Q: A phenylalanine sits on a strand of the target, a bacterial addiction module toxin of the RelE/StbE family, in a site shared with isoleucines, lysines and arginines. The binder is an 80-residue minibinder.

Target: MHIISIKMLREFWQKHPEAEGVLREWHSVVEHAEFSDFNHVRTMFNSADYVPPYTIFDVGGNNYRLVVIVRYRFKKVFVHKVMTHREYDDWNKLYRKGKG

Starting binder: SAAARRAAMLELNLARMELQHQVDESERHLKEGAKRGLGPGATPELRSHARTRDEARPKLARLEKYLAGNPDYREYMRNQ

The predicted pose of the binder on its target:
């Protein structure tokens, strides 16, 4: 997949240095993968979730969340947010409330 | 419809993200070449990055200007 973009990951691990290794690993795995659909994503990332239009990845055990949009036809992954678990819980509450 | 407007704003935001990525990556490669004393025309790879930068920058600027003045985009971004 073509990832847009590693800059979002770098900006996050500059603030959270402990996240660099797991985010680099996620980026490497996804960059070399070709996902056909969400079921294919789940075979590689069994904790991945789908909250339309977003795909959510757990990284670093349960410490971090990657909120992305996957364009399967175009083989692109758009990084929307990189968050701690707590930031994700707060965002998810507001997102579900505001999604009308 | 509101759903159609939200879908259109999503597509425009993905287009903005892709253009921003093209600018950022092309500029990064050109900066690395410049640190080695190589100008944008020095190699086929650097010429390709310079072309990508020069094509993507004005497209990104026009799209960002349009989005900044668009109430539907402001609402879309507020709900993200």
């Amino acid at each position: 997949m073509h990832i847009i973009s590693i800059k979002m990951l770098r900006e996050f691990w500059q603030k959270h240095p402990e996240a660099e290794g797991v985010l680099r690993e996620w980026h490497s795995v996804v960059e070399h993968a070709e996902f056909s659909d969400f079921n294919h994503v789940r075979t590689m990332f069994n904790s991945a979730d789908y909250v339309p239009p977003y795909t959510i990845f757990d990284v670093g055990g349960n410490n971090y969340r990657l909120v992305v949009i996957v364009r399967y036809r175009f083989k692109k992954v758009f990084v929307h947010k990189v968050m701690t678990h707590r930031e994700y819980d707060d965002w998810n509450k507001l997102y579900r409330k505001g999604k009308g | 419809s509101a759903a159609a407007r939200r879908a259109a704003m999503l597509e425009l935001n993905l287009a903005r993200m892709e253009l921003q990525h093209q600018v950022d990556e092309s500029e990064r490669h050109l900066k690395e070449g410049a640190k080695r004393g190589l100008g944008p025309g020095a190699t086929p790879e650097l010429r390709s990055h310079a072309r990508t930068r020069d094509e993507a920058r004005p497209k990104l600027a026009r799209l960002e200007k349009y989005l900044a003045g668009n109430p539907d985009y402001r609402e879309y971004m507020r709900n993200q």

How do they meet?

A: The structures and every change in binding here come from computation, not measurement. Along the binder's first helix, Leu10, Leu14 and Met17 cover a patch made of the target's Pro53, Ile69, Arg71 and Phe78. The binder's Glu11, Glu18 and Asp24 form salt bridges with the target's Arg71, Lys76 and Lys7, respectively. Each design starts from the parent sequence, meaning the best so far.

Q: Does swapping the binder's leucine 14 to isoleucine and tyrosine 76 to glutamate weaken or strengthen its grip?

A: It weakens the predicted grip. Ile14 still meets the target's Ile69, Arg71 and Phe78, but Glu76, in the third helix, loses tyrosine's faint contact with the target's Tyr54. Packing against the target's Ile4 and His80 also goes. Neither swap can be blamed alone, and both are dropped.

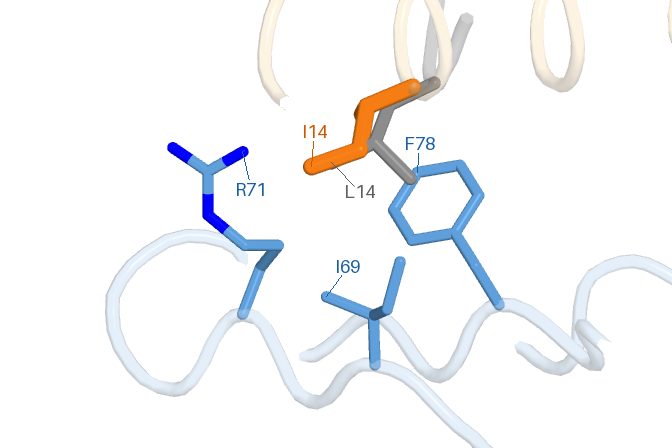
Leucine 14 to isoleucine beside the target's Ile69, Arg71 and Phe78, with the old side chain gray, the new one orange and target residues blue. These views use one predicted model apiece and draw its polar contacts as dashes; the text goes by what most predictions agree on, which may be fewer bonds.

Q: Is glutamate 18 to aspartate, with histidine 21 to serine, an improvement?

A: Yes, a predicted improvement. The shorter Asp18 keeps the salt bridge to the target's Lys76 and the contact with its Ile4, though it stops packing against the lysine. Ser21 gives up histidine's hydrogen bond to the target's His2 and only grazes its Ile4 and Ser5. These thinner contacts don't explain the gain. Both swaps enter the parent sequence.

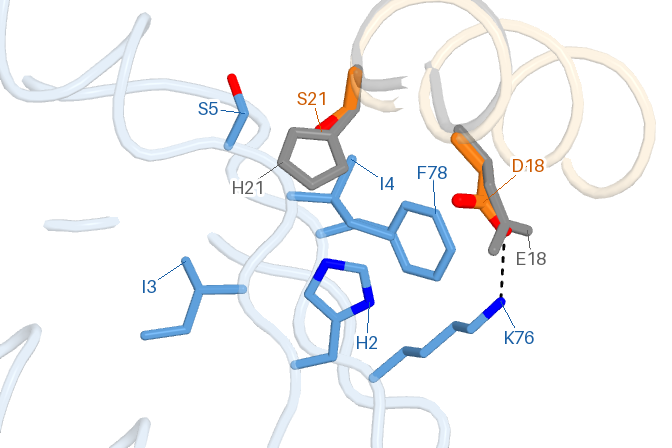
Glutamate 18 to aspartate and histidine 21 to serine, near the target's His2, Ile4, Ser5 and Lys76.

Q: How do leucine 14 to tryptophan, serine 21 to methionine and glutamine 80 to phenylalanine affect the bound state?

A: The modelled bound state is greatly destabilised, and the binder can't be placed reliably. In the parent sequence, Leu14 nestles among the target's Ile69, Arg71 and Phe78, and Gln80 hydrogen bonds to its Tyr54. Tryptophan may be too bulky for leucine's spot, but all three side chains grow, so the cause is uncertain. None is kept.

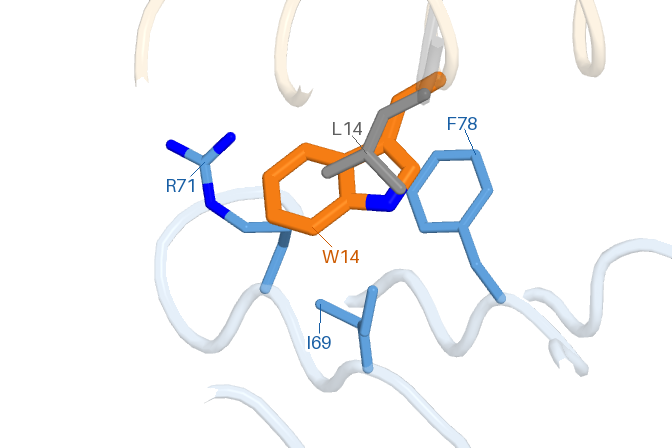
Leucine 14 to tryptophan, with the target's Ile69, Arg71 and Phe78.

Q: Up, down or flat: binding after glutamate 11 to glutamine and aspartate 18 to tryptophan?

A: Down, by prediction. Gln11 holds the target's Arg71 by a hydrogen bond in place of a salt bridge. Trp18 still rests on the target's Ile4 but has no charge to pair with its Lys76. Losing both charge pairs is the likely cost, and the parent sequence stands.

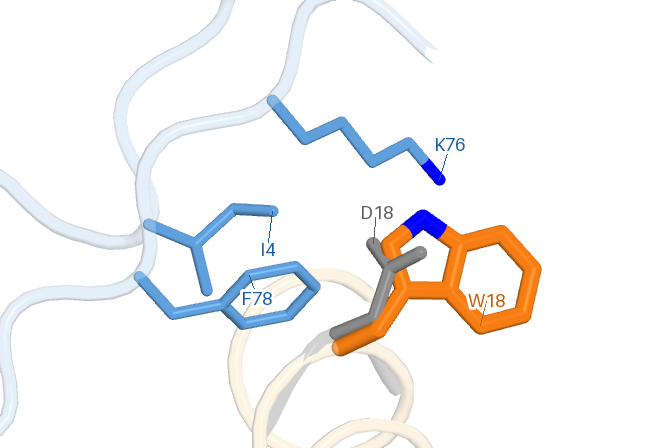
Aspartate 18 to tryptophan, with the target's Ile4, Lys76 and Phe78.

Q: Do glutamate 11 to methionine and leucine 14 to valine loosen or tighten the hold?

A: They are predicted to loosen it greatly. Met11 merely brushes the target's Arg71, with the salt bridge gone, and the shorter Val14 reaches only its Phe78. The binder's Gln80 also loses its hydrogen bond. New contacts, including one from Glu25 to the target's His2, apparently can't compensate, so the design is set aside.

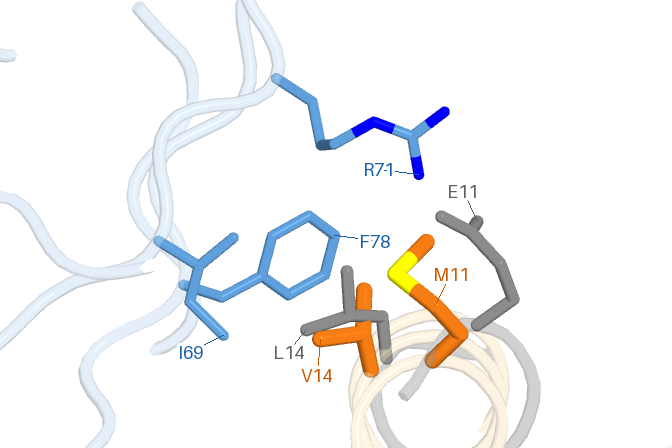
Leucine 14 to valine and glutamate 11 to methionine, with the target's Ile69, Arg71 and Phe78.

Q: Does arginine 28 to tyrosine improve binding?

A: Yes, computed binding improves. Arg28, far along the first helix, puts a positive charge close to the target's Arg10. Tyrosine removes that likely repulsion and lies against the arginine, whose flat charged group suits an aromatic ring. The binder's Asp24 also gains packing against the target's Lys7. Tyr28 joins the parent sequence.

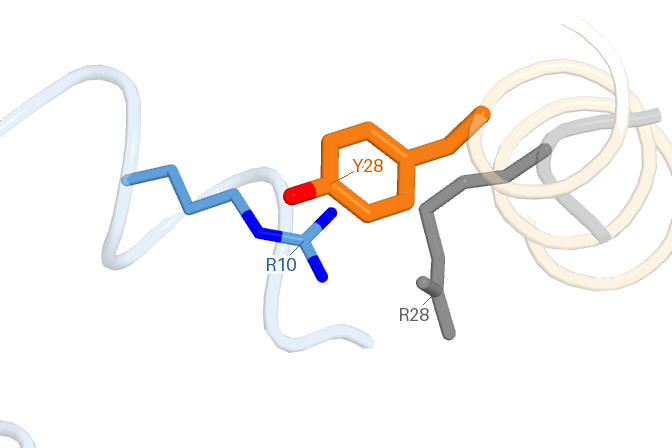
Arginine 28 to tyrosine, with the target's Arg10.

Q: What happens to the bound state with leucine 14 to glutamate and glutamate 25 to serine?

A: It is strongly destabilised in the prediction, with no dependable binding arrangement. Glu14 brings a charge to where leucine covers the target's greasy Ile69 and Phe78. Ser25 removes the acid that, in the parent sequence, pairs with the target's Arg10. Either could hurt, and neither is retained.

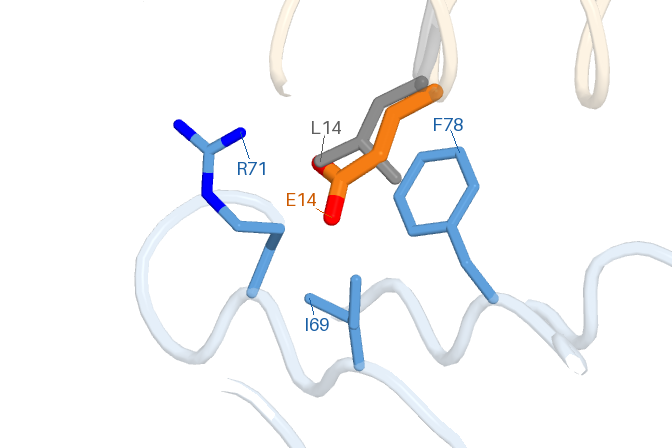
Leucine 14 to glutamate, overlaid on the parent's pose, with the target's Ile69, Arg71 and Phe78.

Q: Is binding up, down or flat after glutamate 11 to threonine and leucine 14 to glutamine?

A: Far down, as modelled. Thr11 loses the salt bridge to the target's Arg71. Gln14 hydrogen bonds to that arginine and still touches the target's Phe78, but leaves its Ile69, while the binder's Leu10 comes off the target's Pro53. The hydrogen bond seems a poor trade, and the parent sequence stays.

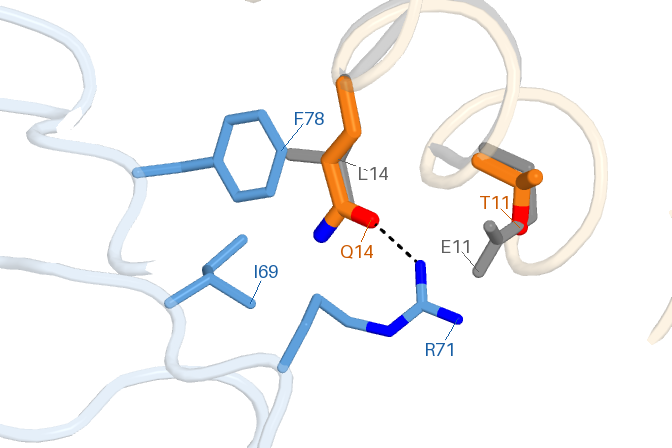
Leucine 14 to glutamine and glutamate 11 to threonine, with the target's Ile69, Arg71 and Phe78.

Q: Is the grip weaker or stronger with leucine 14 to methionine, aspartate 24 to asparagine and tyrosine 28 to phenylalanine?

A: The expected grip is much weaker. Met14 keeps leucine's partners, but Asn24 loses the salt bridge to the target's Lys7. Phe28 has no lasting contact with the target's Arg10, and the binder's Glu25 stops pairing with it too. That suggests trouble along the target's helix, without clearing methionine. All three are discarded.

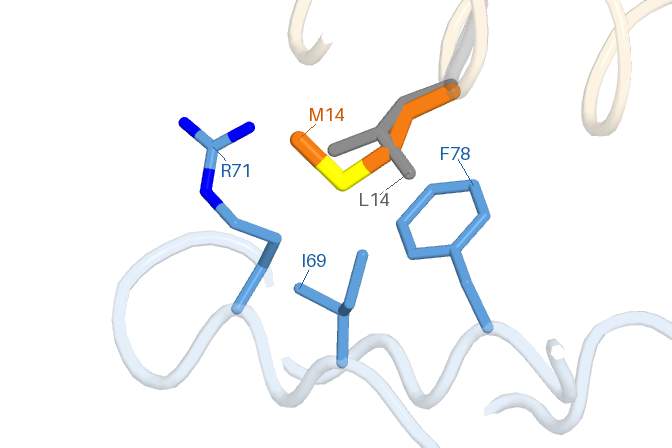
Leucine 14 to methionine, with the target's Ile69, Arg71 and Phe78.

Q: Is glutamate 11 to lysine an improvement?

A: No, a predicted regression. The salt bridge to the target's Arg71 disappears, and lysine, positive like the arginine, finds no stable partner. As a lone swap, this points directly to the value of an acid here. Glu11 stays.

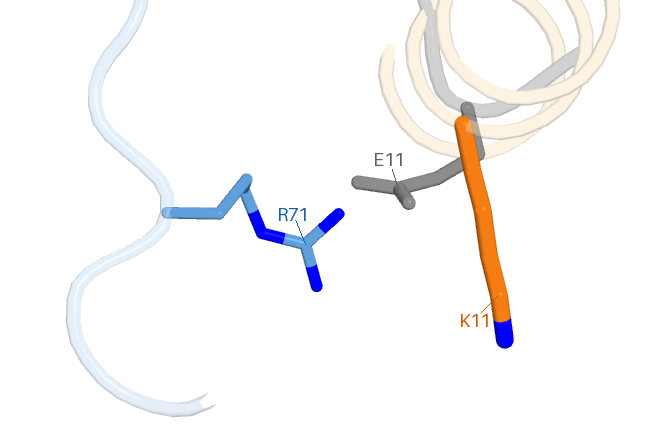
Glutamate 11 to lysine, with the target's Arg71.

Q: How does the bound state respond to leucine 14 to phenylalanine, aspartate 18 to methionine and aspartate 24 to tryptophan?

A: It is predicted to be severely destabilised, and no trustworthy placement emerges. The swaps remove the acids facing the target's Lys76 and Lys7 and put a rigid ring in leucine's place. Extra hydrophobic bulk probably can't replace matched charge and shape. The parent sequence is unchanged.

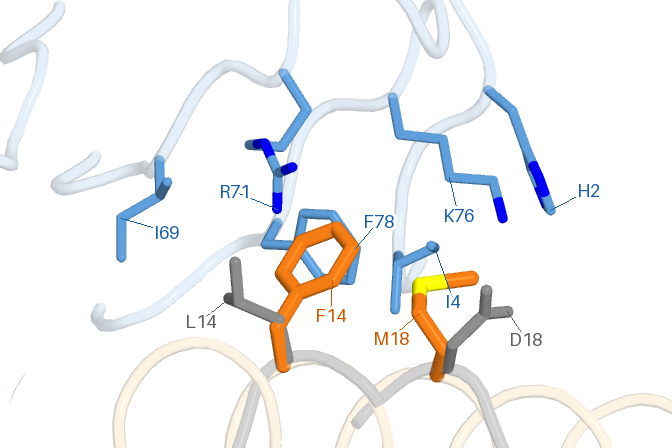
Leucine 14 to phenylalanine and aspartate 18 to methionine, overlaid on the parent's pose, with the target's Ile4, Ile69, Arg71, Lys76 and Phe78.

Q: Up, down or flat after glutamate 25 to proline?

A: Computed binding is sharply down, and the binder's position becomes uncertain. Glu25 forms a salt bridge with the target's Arg10. Proline lacks both that charge and the backbone hydrogen a helix relies on, so it may also distort the main binding helix. Glu25 remains.

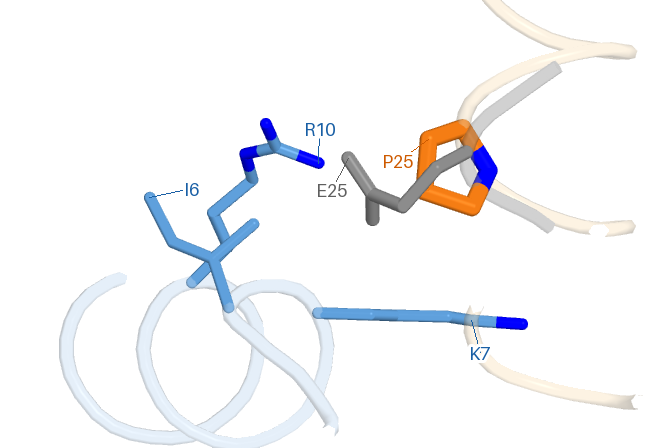
Glutamate 25 to proline, overlaid on the parent's pose, with the target's Ile6, Lys7 and Arg10.

Q: Does leucine 14 to glycine weaken or strengthen the grip?

A: It greatly weakens the modelled grip. With no side chain, Gly14 loses the target's Ile69 and Arg71 and scarcely reaches its Phe78, and the binder shifts. This suggests leucine anchors the interface, although glycine may also loosen the helix. Leucine is kept.

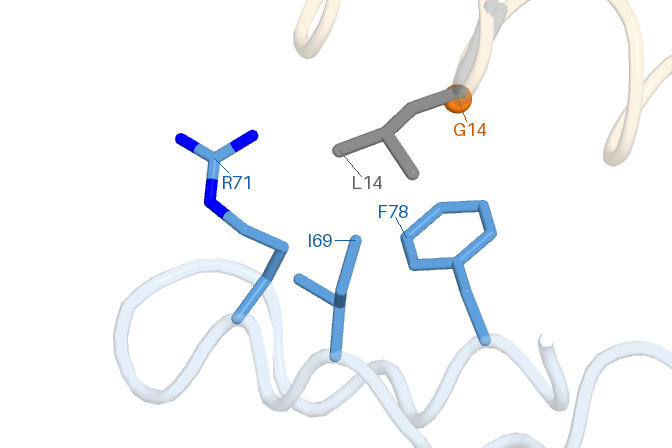
Leucine 14 to glycine, with the target's Ile69, Arg71 and Phe78.

Q: Does leucine 63 to phenylalanine make for better binding?

A: Yes, it is predicted to. Position 63 lies in the binder's second helix, and neither side chain makes lasting contact with the target. The binder's Leu10 does recover its original contact with the target's Ile69, so the ring may adjust how the helices sit together, but that is an indirect inference. Phe63 is carried forward.

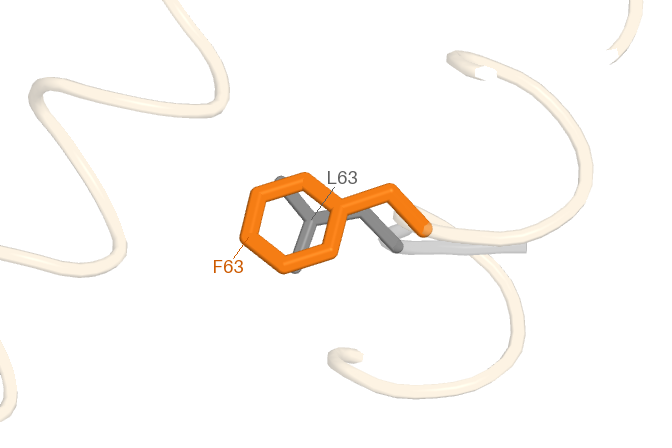
Leucine 63 to phenylalanine, with no target residue near enough to draw.

Q: What does methionine 17 to lysine do to the bound state?

A: It destabilises the predicted complex. Both side chains lie against the target's Phe78, so the contacts alone don't show why. Lysine presumably pays for bringing a water-loving charge beside a nonpolar surface. Met17 stays.

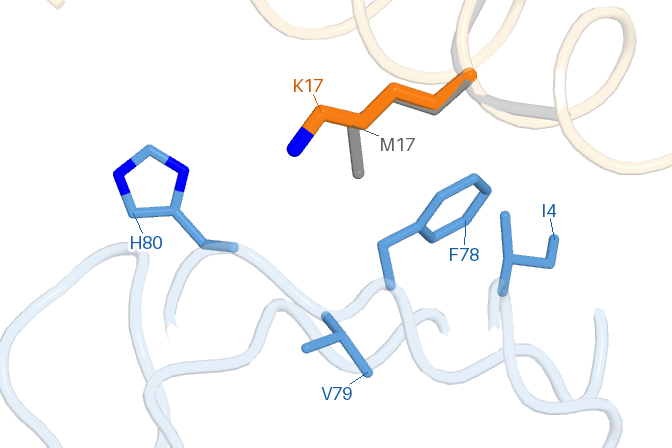
Methionine 17 to lysine, with the target's Ile4, Phe78, Val79 and His80.

Q: And leucine 19 to isoleucine: up, down or flat?

A: Essentially flat, as computed. Although position 19 is on the binding helix, neither residue engages the target consistently, which fits a similar side chain making little difference. The parent sequence keeps leucine.

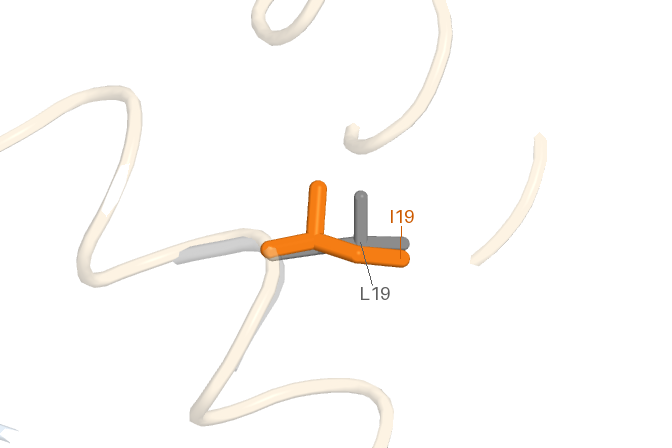
Leucine 19 to isoleucine, with no target residue close enough to show.

Q: Does leucine 14 to glutamine, on its own, loosen or tighten the hold?

A: It loosens the predicted hold a great deal. Gln14 hydrogen bonds to the target's Arg71 and touches its Phe78, but loses its Ile69. The binder shifts, and its Glu11 no longer pairs with that arginine. A polar group here appears to upset both the packing and the neighbouring salt bridge. The swap is dropped.

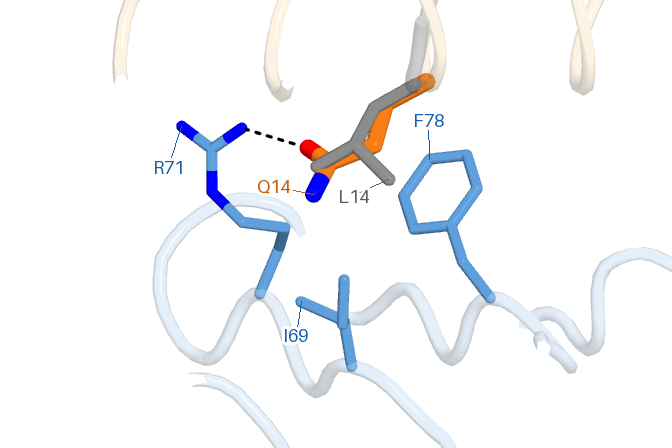
Leucine 14 to glutamine, with the target's Ile69, Arg71 and Phe78.

Q: Is the design with leucine 10 to methionine, glutamate 64 to leucine and glutamine 80 to leucine an improvement?

A: Yes, expected binding improves. Met10 covers the target's Pro53 and Ile69, as leucine does. Leu80, at the binder's tail, exchanges a hydrogen bond with the target's Tyr54 for packing against its His80. Position 64, in the second helix, has no regular partner on the target either way. The credit can't be divided, and all three are kept.

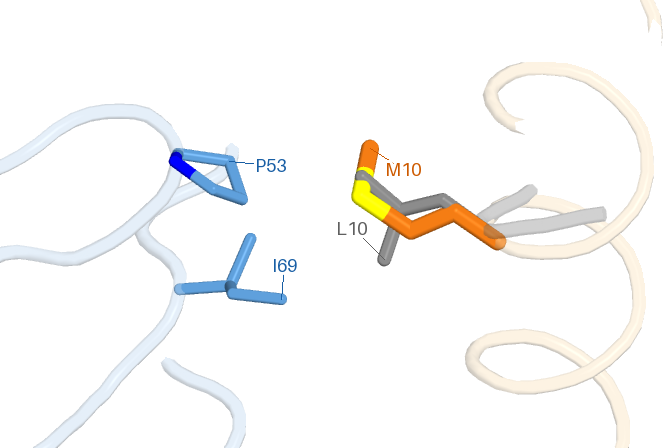
Leucine 10 to methionine, with the target's Pro53 and Ile69.

Q: Which design is best overall?

A: That last one, with a confidently modelled interface and far better predicted binding than the start. It carries Met10, Asp18, Ser21, Tyr28, Phe63, Leu64 and Leu80.

Final binder: SAAARRAAMMELNLARMDLQSQVDESEYHLKEGAKRGLGPGATPELRSHARTRDEARPKLARFLKYLAGNPDYREYMRNL

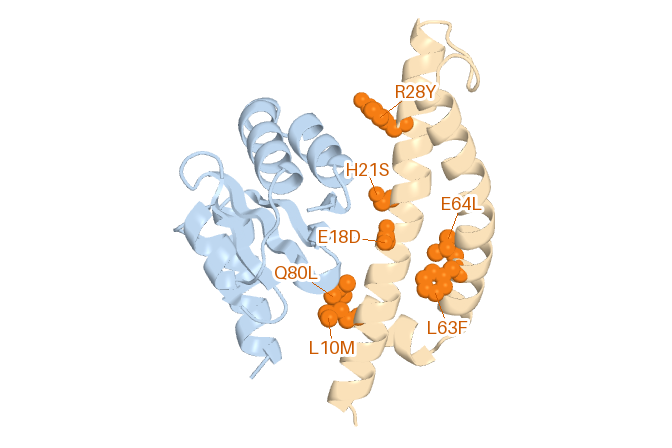
The final complex, with the target pale blue, the binder pale orange and side chains that differ from the start as orange spheres.

Q: So what does this target want from a binder?

A: The predictions favor a helix that lays nonpolar side chains over the target's Pro53, Ile69 and Phe78: methionine or leucine at binder position 10, leucine at 14 and methionine at 17. Every design replacing Leu14 fares worse, though only glycine and glutamine are tested alone.

They also favor acids at binder positions 11, 18, 24 and 25, facing the target's Arg71, Lys76, Lys7 and Arg10, respectively, and tyrosine at 28 against that last arginine. Leucine at 80 can rest on the target's His80, and phenylalanine at 63 seems to help from outside the interface.

They argue against positive charge at binder positions 11, 17 and 28, a tiny or polar residue at 14, and proline within the binding helix. Large rings at 14 and removal of the paired acids also look costly, though much of that evidence comes from combined swaps.